The target is a GTP-binding protein from Chloroflexota. Its site spans several strands, the adjoining loops and a helical surface, and is engaged here by a 93-residue helical minibinder. All structures and binding effects described are computed; none is measured.

Target sequence: MNSAIAEKVTGFVMLVGNSAVGKTAIPKVLDLISRGEKPDQQFLSGIRKTNTLEYEYLTTQQLIGNTNYTVTMQFLVPPGQKKTEGDPNGRSFEEVMDIFRPTIHRLDVVLFTYDMTSRESFHDLVYWVDGVGDLLNDASHFILLGTHLDREDALDITRAEIDERLEYLAAKMKSMRPSWKGNFSRLEVSNLTGENLDSLLFYLAGSVISSRKMLP

Starting binder sequence: SPLRRLFRLAARVLGRKPTKSGKSKFDRALKRVERAIRRALRSVRSRRLRRALRKLLRRIRRARRRGLVDKAEKALAGIIFFTADEVEEELER

A model of the two together, with the target as the first chain:
């Protein structure tokens, strides 16, 4: 293994989910984690809470097996606003996707994001799976991402419910694309405390690598 | 970096509709994108990426001057989805 000759991988990651589930913060806090830093309340309070399209990228180093990887991830975060009465100056999810559909060649990983304190955001995950289905390929990987893990007394969704939902969504994905060979995993995080963000970074980078090895 | 700022700016412009009264706001937003492309061109070394950025700069200027919103939006979407090789080469720097 040689740090001057790390294997390089670049992939596209999309975060989808209802407004206010914290999806916009995820790429920003992961960027801190990738640099050995941690989010704090001041950093989080500075993140714009808007219902708009966001872009971020980060680069991280991963040792997987005996191979060093330099993984660059480009994040696109469409708005969580569904088509209907939204901000008259902002685009809905569907309107943004209509602009990108002709140019998106590939999504390596999609994070289906919900708030662990909000049953509505958990219920709506089917909408988000349906919304990206025509952009996927056989190697696309998915993460069912629960946020607000720190809100223990407000958590409304049990582990058993998450496991059932993951199984249901994976089956739905296979039905929509029978040749799909990717992976659908789950993780729960807290942007506020940083809990499991290092695991998310590791899983996400590994999923990008796996997607790119399955379909170069 | 100038490239990161360009990508962020392009996304923010695409996330908003031009309003009926906001025609000059969209024009100003596209001018900011043009400046961001020129800033990126001062630091980007990849020949393929520089060529793509110059082409996109011309497309955005032309669409802005002619009021062709759809063409401007397509050009902005194209900024974000440069090929992995071009982006990867620049991010190593």
């Amino acid at each position: 293994m040689n740090s001057a000759i790390a294997e390089k991988v670049t992939g596209f990651v999309m975060l989808v989910g209802n407004s206010a589930v914290g999806k916009t913060a995820i790429p920003k806090v992961l960027d801190l984690i990738s640099r050995g830093e941690k989010p704090d309340q001041q950093f989080l309070s500075g993140i714009r809470k808007t219902n708009t399209l966001e872009y971020e990228y980060l680069t991280t180093q991963q040792l997987i097996g005996n191979t060093n990887y330099t993984v660059t991830m480009q994040f696109l975060v469409p708005p969580g606003q569904k088509k209907t009465e939204g901000d008259p100056n902002g685009r809905s999810f569907e309107e943004v996707m209509d602009i990108f559909r002709p140019t998106i060649h590939r999504l390596d990983v999609v994070l289906f994001t919900y708030d662990m304190t909000s049953r509505e955001s958990f219920h709506d995950l089917v909408y988000w799976v349906d919304g990206v289905g025509d952009l996927l390929n056989d190697a696309s990987h998915f993460i069912l991402l629960g946020t607000h893990l720190d809100r223990e007394d407000a958590l409304d969704i049990t582990r058993a419910e998450i496991d059932e939902r993951l199984e249901y969504l994976a089956a739905k994905m296979k039905s929509m694309r029978p040749s799909w060979k990717g992976n659908f995993s789950r993780l729960e995080v807290s942007n506020l405390t940083g809990e499991n963000l290092d695991s998310l970074l590791f899983y996400l980078a590994g999923s990008v690598i796996s997607s790119r090895k399955m379909l170069p | 970096s100038p490239l990161r700022r360009l990508f962020r700016l392009a996304a923010r412009v695409l996330g908003r509709k031009p309003t009926k009264s906001g025609k000059s706001k969209f024009d100003r937003a596209l001018k900011r994108v043009e400046r961001a492309i020129r800033r990126a061109l001062r630091s980007v070394r990849s020949r393929r990426l520089r060529r793509a950025l110059r082409k996109l700069l011309r497309r955005i200027r032309r669409a802005r001057r002619r009021g062709l919103v759809d063409k401007a939006e397509k050009a902005l979407a194209g900024i974000i989805f440069f090929t992995a090789d071009e982006v990867e080469e620049e991010l190593e720097r």

Every substitution is in the binder. Each design is built on and compared with the current lead, initially the starting sequence.

Design 1 combines R8A, R16Y and F81I. Originally, R8 forms a salt bridge with target E56, the R16 backbone bonds to target R91, and F81, in helix 4, lies against target F12, F100 and I104. Predicted affinity is essentially unchanged. A8 loses the bridge, Y16 adds packing with target T52, N89 and G90, and I81 keeps the hydrophobic partners, so gains may offset losses. The substitutions are not retained.

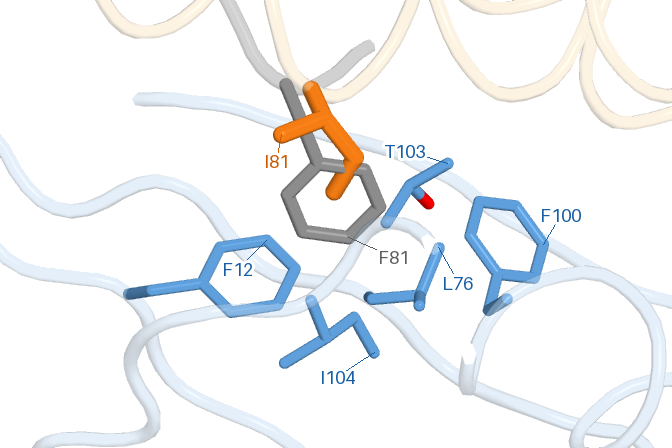
F81I beside target F12, F100 and I104, with the old side chain gray, the new one orange and target residues blue. Each close-up shows one of several predicted models, with close polar atoms joined by dashes; some don't hold up in repeat predictions, and the text doesn't count them.

Design 2 introduces R4Y, A11I and P18Q. In helix 1, R4 pairs with target D31 and E56, and A11 meets target L53 and E54; loop residue P18 grazes target R91. By the model, binding is far less likely. No reliable complex emerges, but lost charge pairing and crowding at position 11 are possible causes.

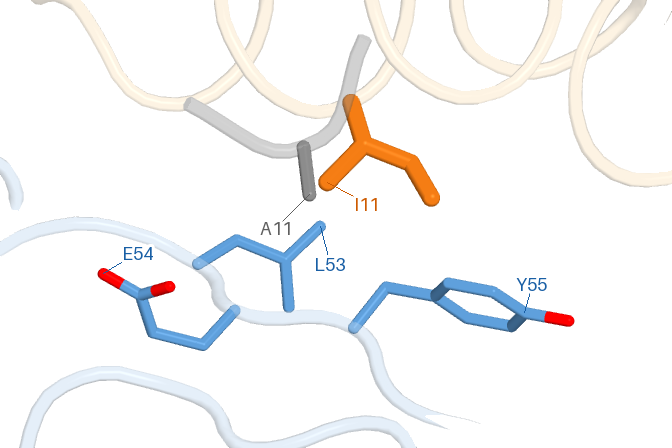
A11I beside target L53, E54 and Y55.

Design 3 carries R4E and L91E, replacing that same arginine and a helix 5 leucine resting on target Y57 and T72. The pair is expected to reduce affinity. E4 now sits near the like charge of target E56, while E91 trades packing for a hydrogen bond to target Y57. Repulsion and lost nonpolar contact may both contribute.

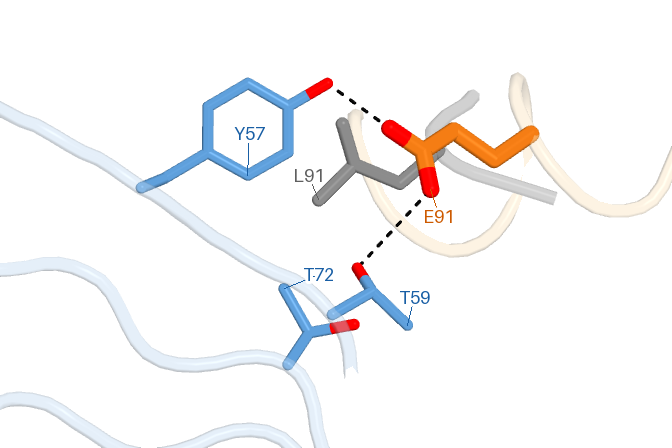
L91E with target Y57, T59 and T72.

Design 4 makes F7L and G15S in helix 1, where F7 contacts target Y55 and Y57 and G15 shares a backbone hydrogen bond with target R91. These are expected neither to help nor to hurt, and are not kept. L7 touches only target Y55, while S15 adds contact with target T52 and a bond to the target L53 backbone, perhaps compensating.

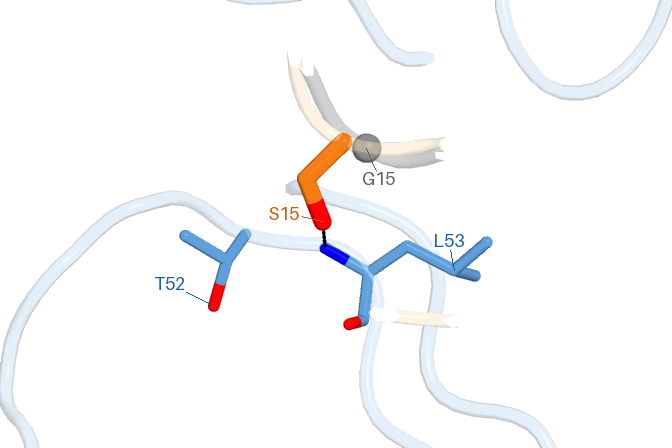
G15S with target T52 and L53.

Design 5 contains K17E, F81V and L91W. Beforehand, K17 pairs with target E95, F81 covers the patch around target F100, and L91 meets target Y57 and T72. The model finds binding about equally likely, so the current lead stands. E17 pairs with target R91 instead, V81 loses target F12, and the larger W91 reaches target Q74, changes that may cancel.

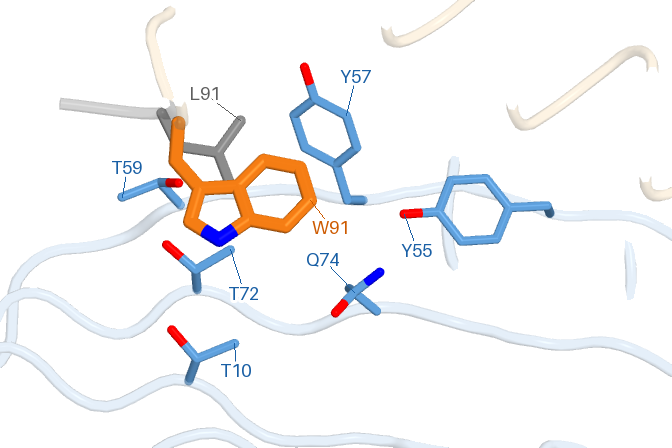
L91W among target Y57, T72 and Q74.

Design 6 applies T83D and V87K. Loop residue T83 has no stable partner, and V87, in helix 5, only brushes target Q74. Together they are expected to enhance affinity, and this design becomes the current lead. D83 lies against target F12, and K87 hydrogen-bonds to target Q74. A long side chain with a donor at its tip plausibly suits this glutamine better than valine does, although neither substitution is tested alone.

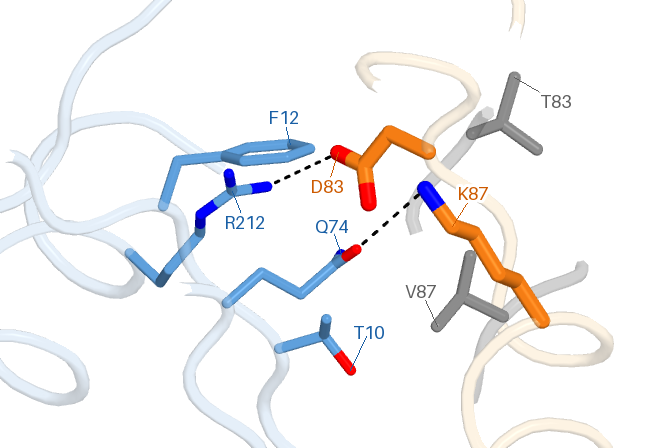
T83D and V87K with target F12, Q74 and R212.

Design 7 pairs A77L with E88I. In the current lead, A77 of helix 4 sits against target F100, and E88 of helix 5 hydrogen-bonds to target T10. A large drop in affinity is expected. The binder cannot be placed with confidence; leucine may overfill a tight space, and an isoleucine side chain cannot hydrogen-bond.

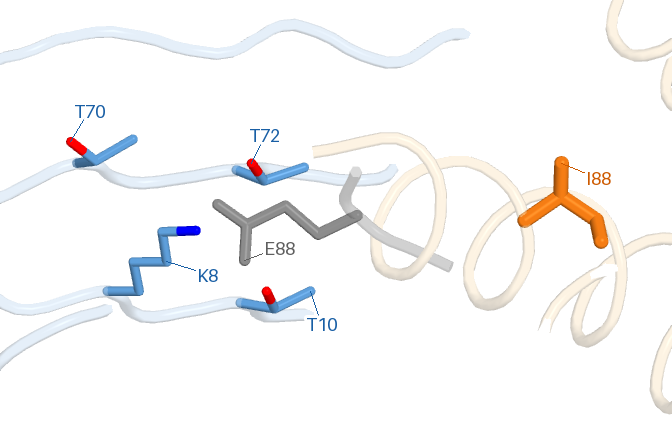
E88I, overlaid on the earlier design's pose, near target K8, T10 and T72.

Design 8 brings together F7V, L91I and E92R. F7 touches target Y55, L91 engages target Y57 and Q74, and E92 skims target T59. The combination is expected to hurt. V7 keeps its partner, but I91 scarcely reaches target Y57, and R92 approaches the positive target K8. Poorer packing by the β-branched isoleucine and charge repulsion are plausible reasons.

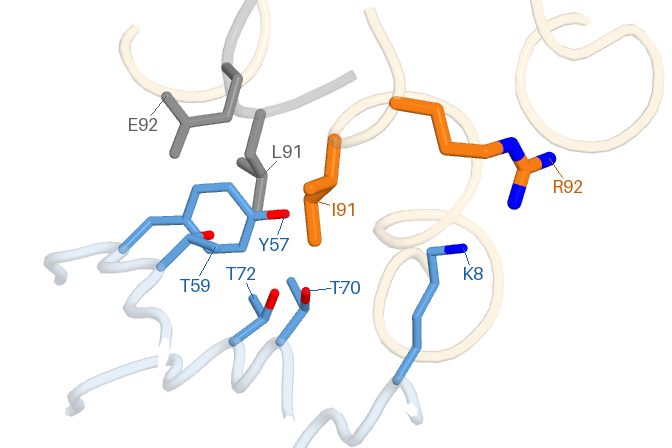
L91I and E92R near target K8, Y57 and T59, with the old binder overlaid on the new pose.

Design 9 consists of A11V, L14M and K87R. A11 adjoins target L53 and E54, L14 contacts target F100, and K87 bonds to target Q74. This design is less likely to bind, by the model. All three positions keep their partners and V11 adds target Y55, but binder R4 loses its bridge to target E56 and binder I80 leaves target Y55. The larger side chains may nudge the helices out of place.

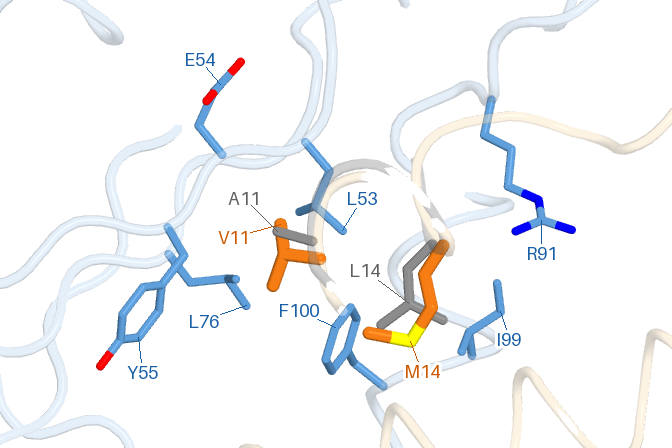
L14M and A11V with target L53, Y55, R91 and F100.

Design 10 couples F7L with F82E. F7 lies on target Y55, whereas loop residue F82 has no lasting target contact. The substitutions are expected to help, and both pass into the current lead. L7 still meets target Y55 and E82 remains free; elsewhere, binder L14 shifts from target F100 to I99, and binder E92 bonds to target Y57. These contacts do not clearly explain the gain.

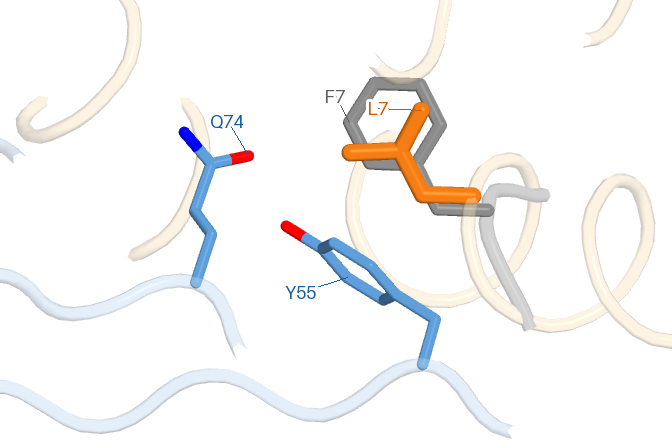
F7L beside target Y55 and Q74.

Design 11 makes R4E and A77L. At this stage R4 rests on target Y57, and A77 lightly touches target I99, F100 and T103. Modelled binding becomes much less likely. E4 keeps its contact and L77 presses on all three neighbors, but hydrogen bonds from binder K17 to target N89 and binder K87 to target Q74 disappear. Leucine may act as a wedge, and glutamate may be unwelcome near target E56.

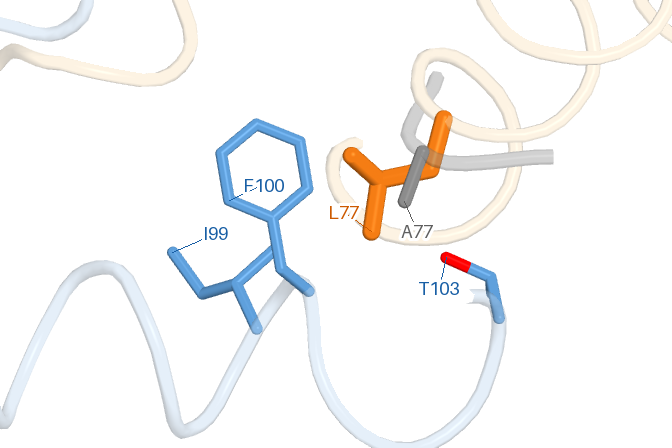
A77L facing target I99, F100 and T103.

Design 12 introduces K71A, E73L and E89D. K71 has no steady partner, E73 in helix 4 pairs with target R91 and touches target I99, and E89 pairs with target K8. Enhanced affinity is expected, and all three join the current lead. L73 nestles against target R91, I99 and F100, while binder D70 takes over the bridge to target R91; A71 and D89 make no stable contact. The benefit may come from covering more nonpolar surface while the arginine keeps an acidic partner.

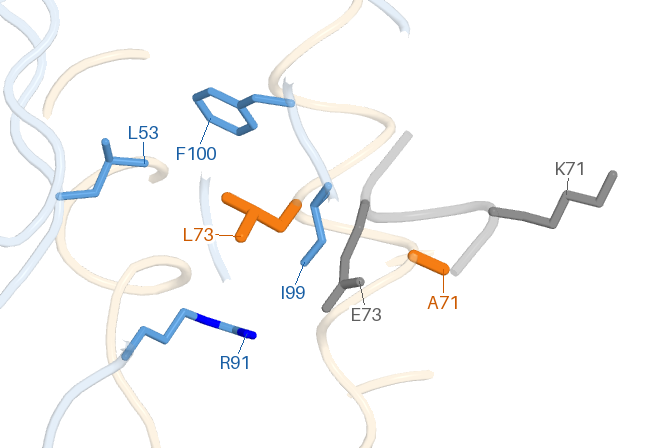
E73L and K71A with target R91, I99 and F100.

Design 13 alters helix 4 with A77M and I80F, where A77 contacts target F100 and T103 and I80 contacts target Y55. This is expected to hurt severely. M77 meets target I99 and F100, and F80 adds target L76, but binder D70 loses target R91 and I99, and binder T19 loses target N89. Extra bulk probably changes how the helix sits.

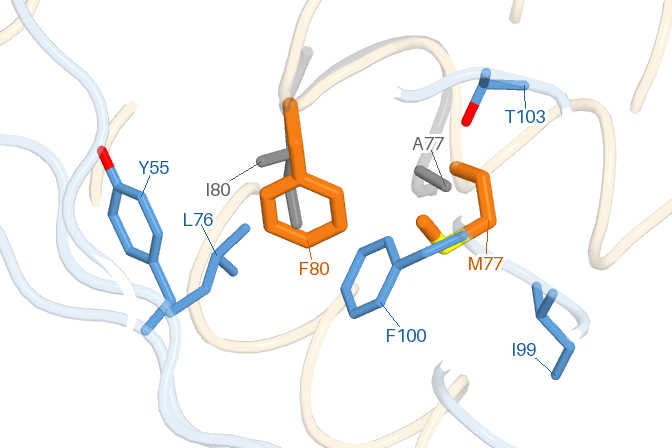
I80F and A77M among target Y55, L76, I99 and F100.

Design 14 carries L7Y and G15N. L7 touches target Y55, and the G15 backbone bonds to target T52. The changes are expected to reduce affinity sharply. Y7 gains no partner, while N15 engages target T52, L53 and R91. Binder D70 and T19 again lose their contacts, suggesting that accommodating larger residues here has a cost elsewhere.

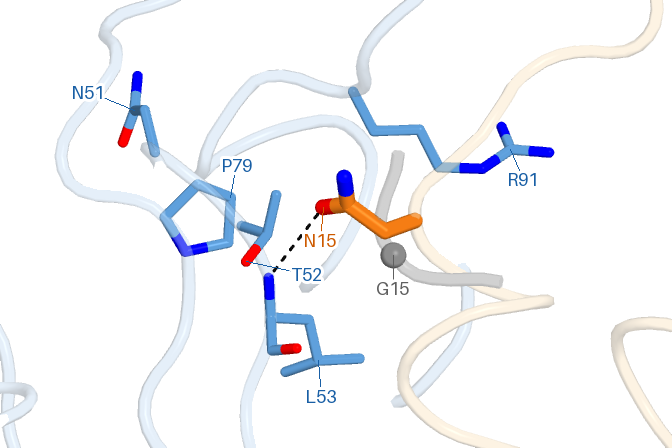
G15N with target T52, L53 and R91.

Design 15 applies L7F and E82M to the leucine on target Y55 and a glutamate that now grazes target F12. By the model, the result is less likely to bind. F7 retains target Y55, M82 finds no stable partner, and the same D70 and T19 contacts vanish. This mirrors design 10, suggesting a preference for L7, E82 or both.

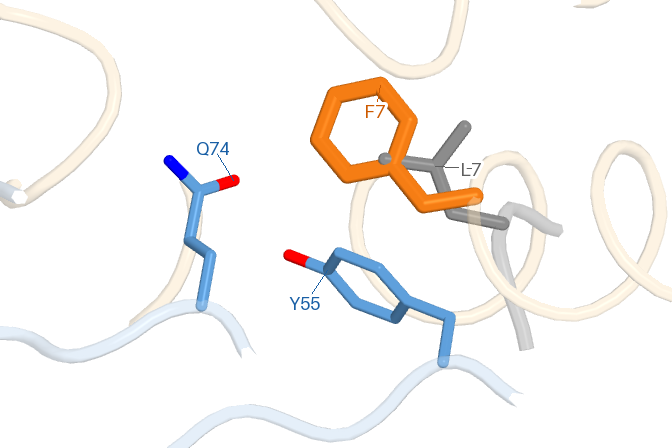
L7F beside target Y55 and Q74.

Design 16 combines G78N and F81M. G78 just reaches target T103, and F81 is surrounded by target F12, L76, F100, T103 and I104. Affinity is expected to fall greatly. With no dependable bound structure, the cause is uncertain. Because designs 1 and 5 tolerate nonaromatic residues at position 81, crowding by asparagine may matter as well as loss of the ring.

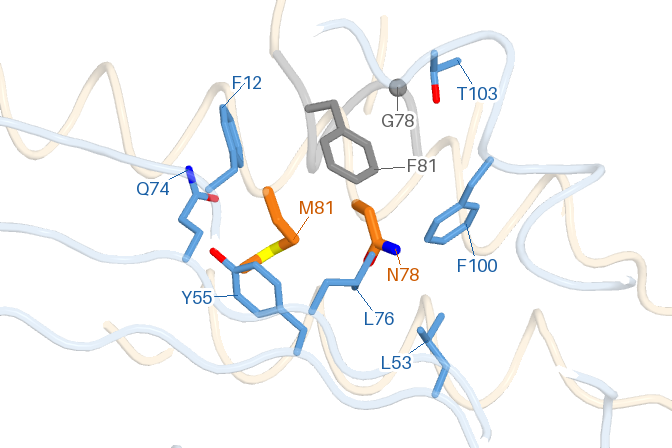
F81M and G78N, overlaid on the earlier design's pose, near target F12, L76, F100 and T103.

Design 12 is the best overall, with a confidently modelled interface and far better predicted binding than the start. It carries F7L, K71A, E73L, F82E, T83D, V87K and E89D.

Final binder sequence: SPLRRLLRLAARVLGRKPTKSGKSKFDRALKRVERAIRRALRSVRSRRLRRALRKLLRRIRRARRRGLVDAALKALAGIIFEDADEKEDELER

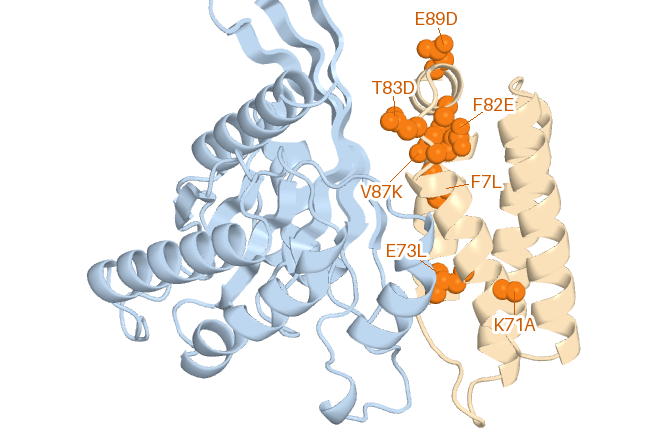
The final complex, with the target pale blue, the binder pale orange and side chains that differ from the start as orange spheres.

The predictions favor a nonpolar face on helix 4 against the patch around target F100: leucine at 73, a small alanine at 77 and a hydrophobic residue at 81, where phenylalanine is retained. Along the strands, they favor aliphatic side chains, with binder L7 and I80 on target Y55 and binder L91 on target Y57. Polar partners border this core: binder R8, K17, D70 and D83 pair with target E56, E95, R91 and R212, respectively, and binder K87 bonds to target Q74.

Because substitutions always come in groups, individual preferences remain inferences. Within that limit, the predictions disfavor added bulk at binder positions 11 and 77, and possibly 78 and 80, as well as replacing R4 or putting a positive charge near target K8. They also argue against enlarging a side chain for local contact when that disturbs the packing and polar pairs elsewhere in the interface.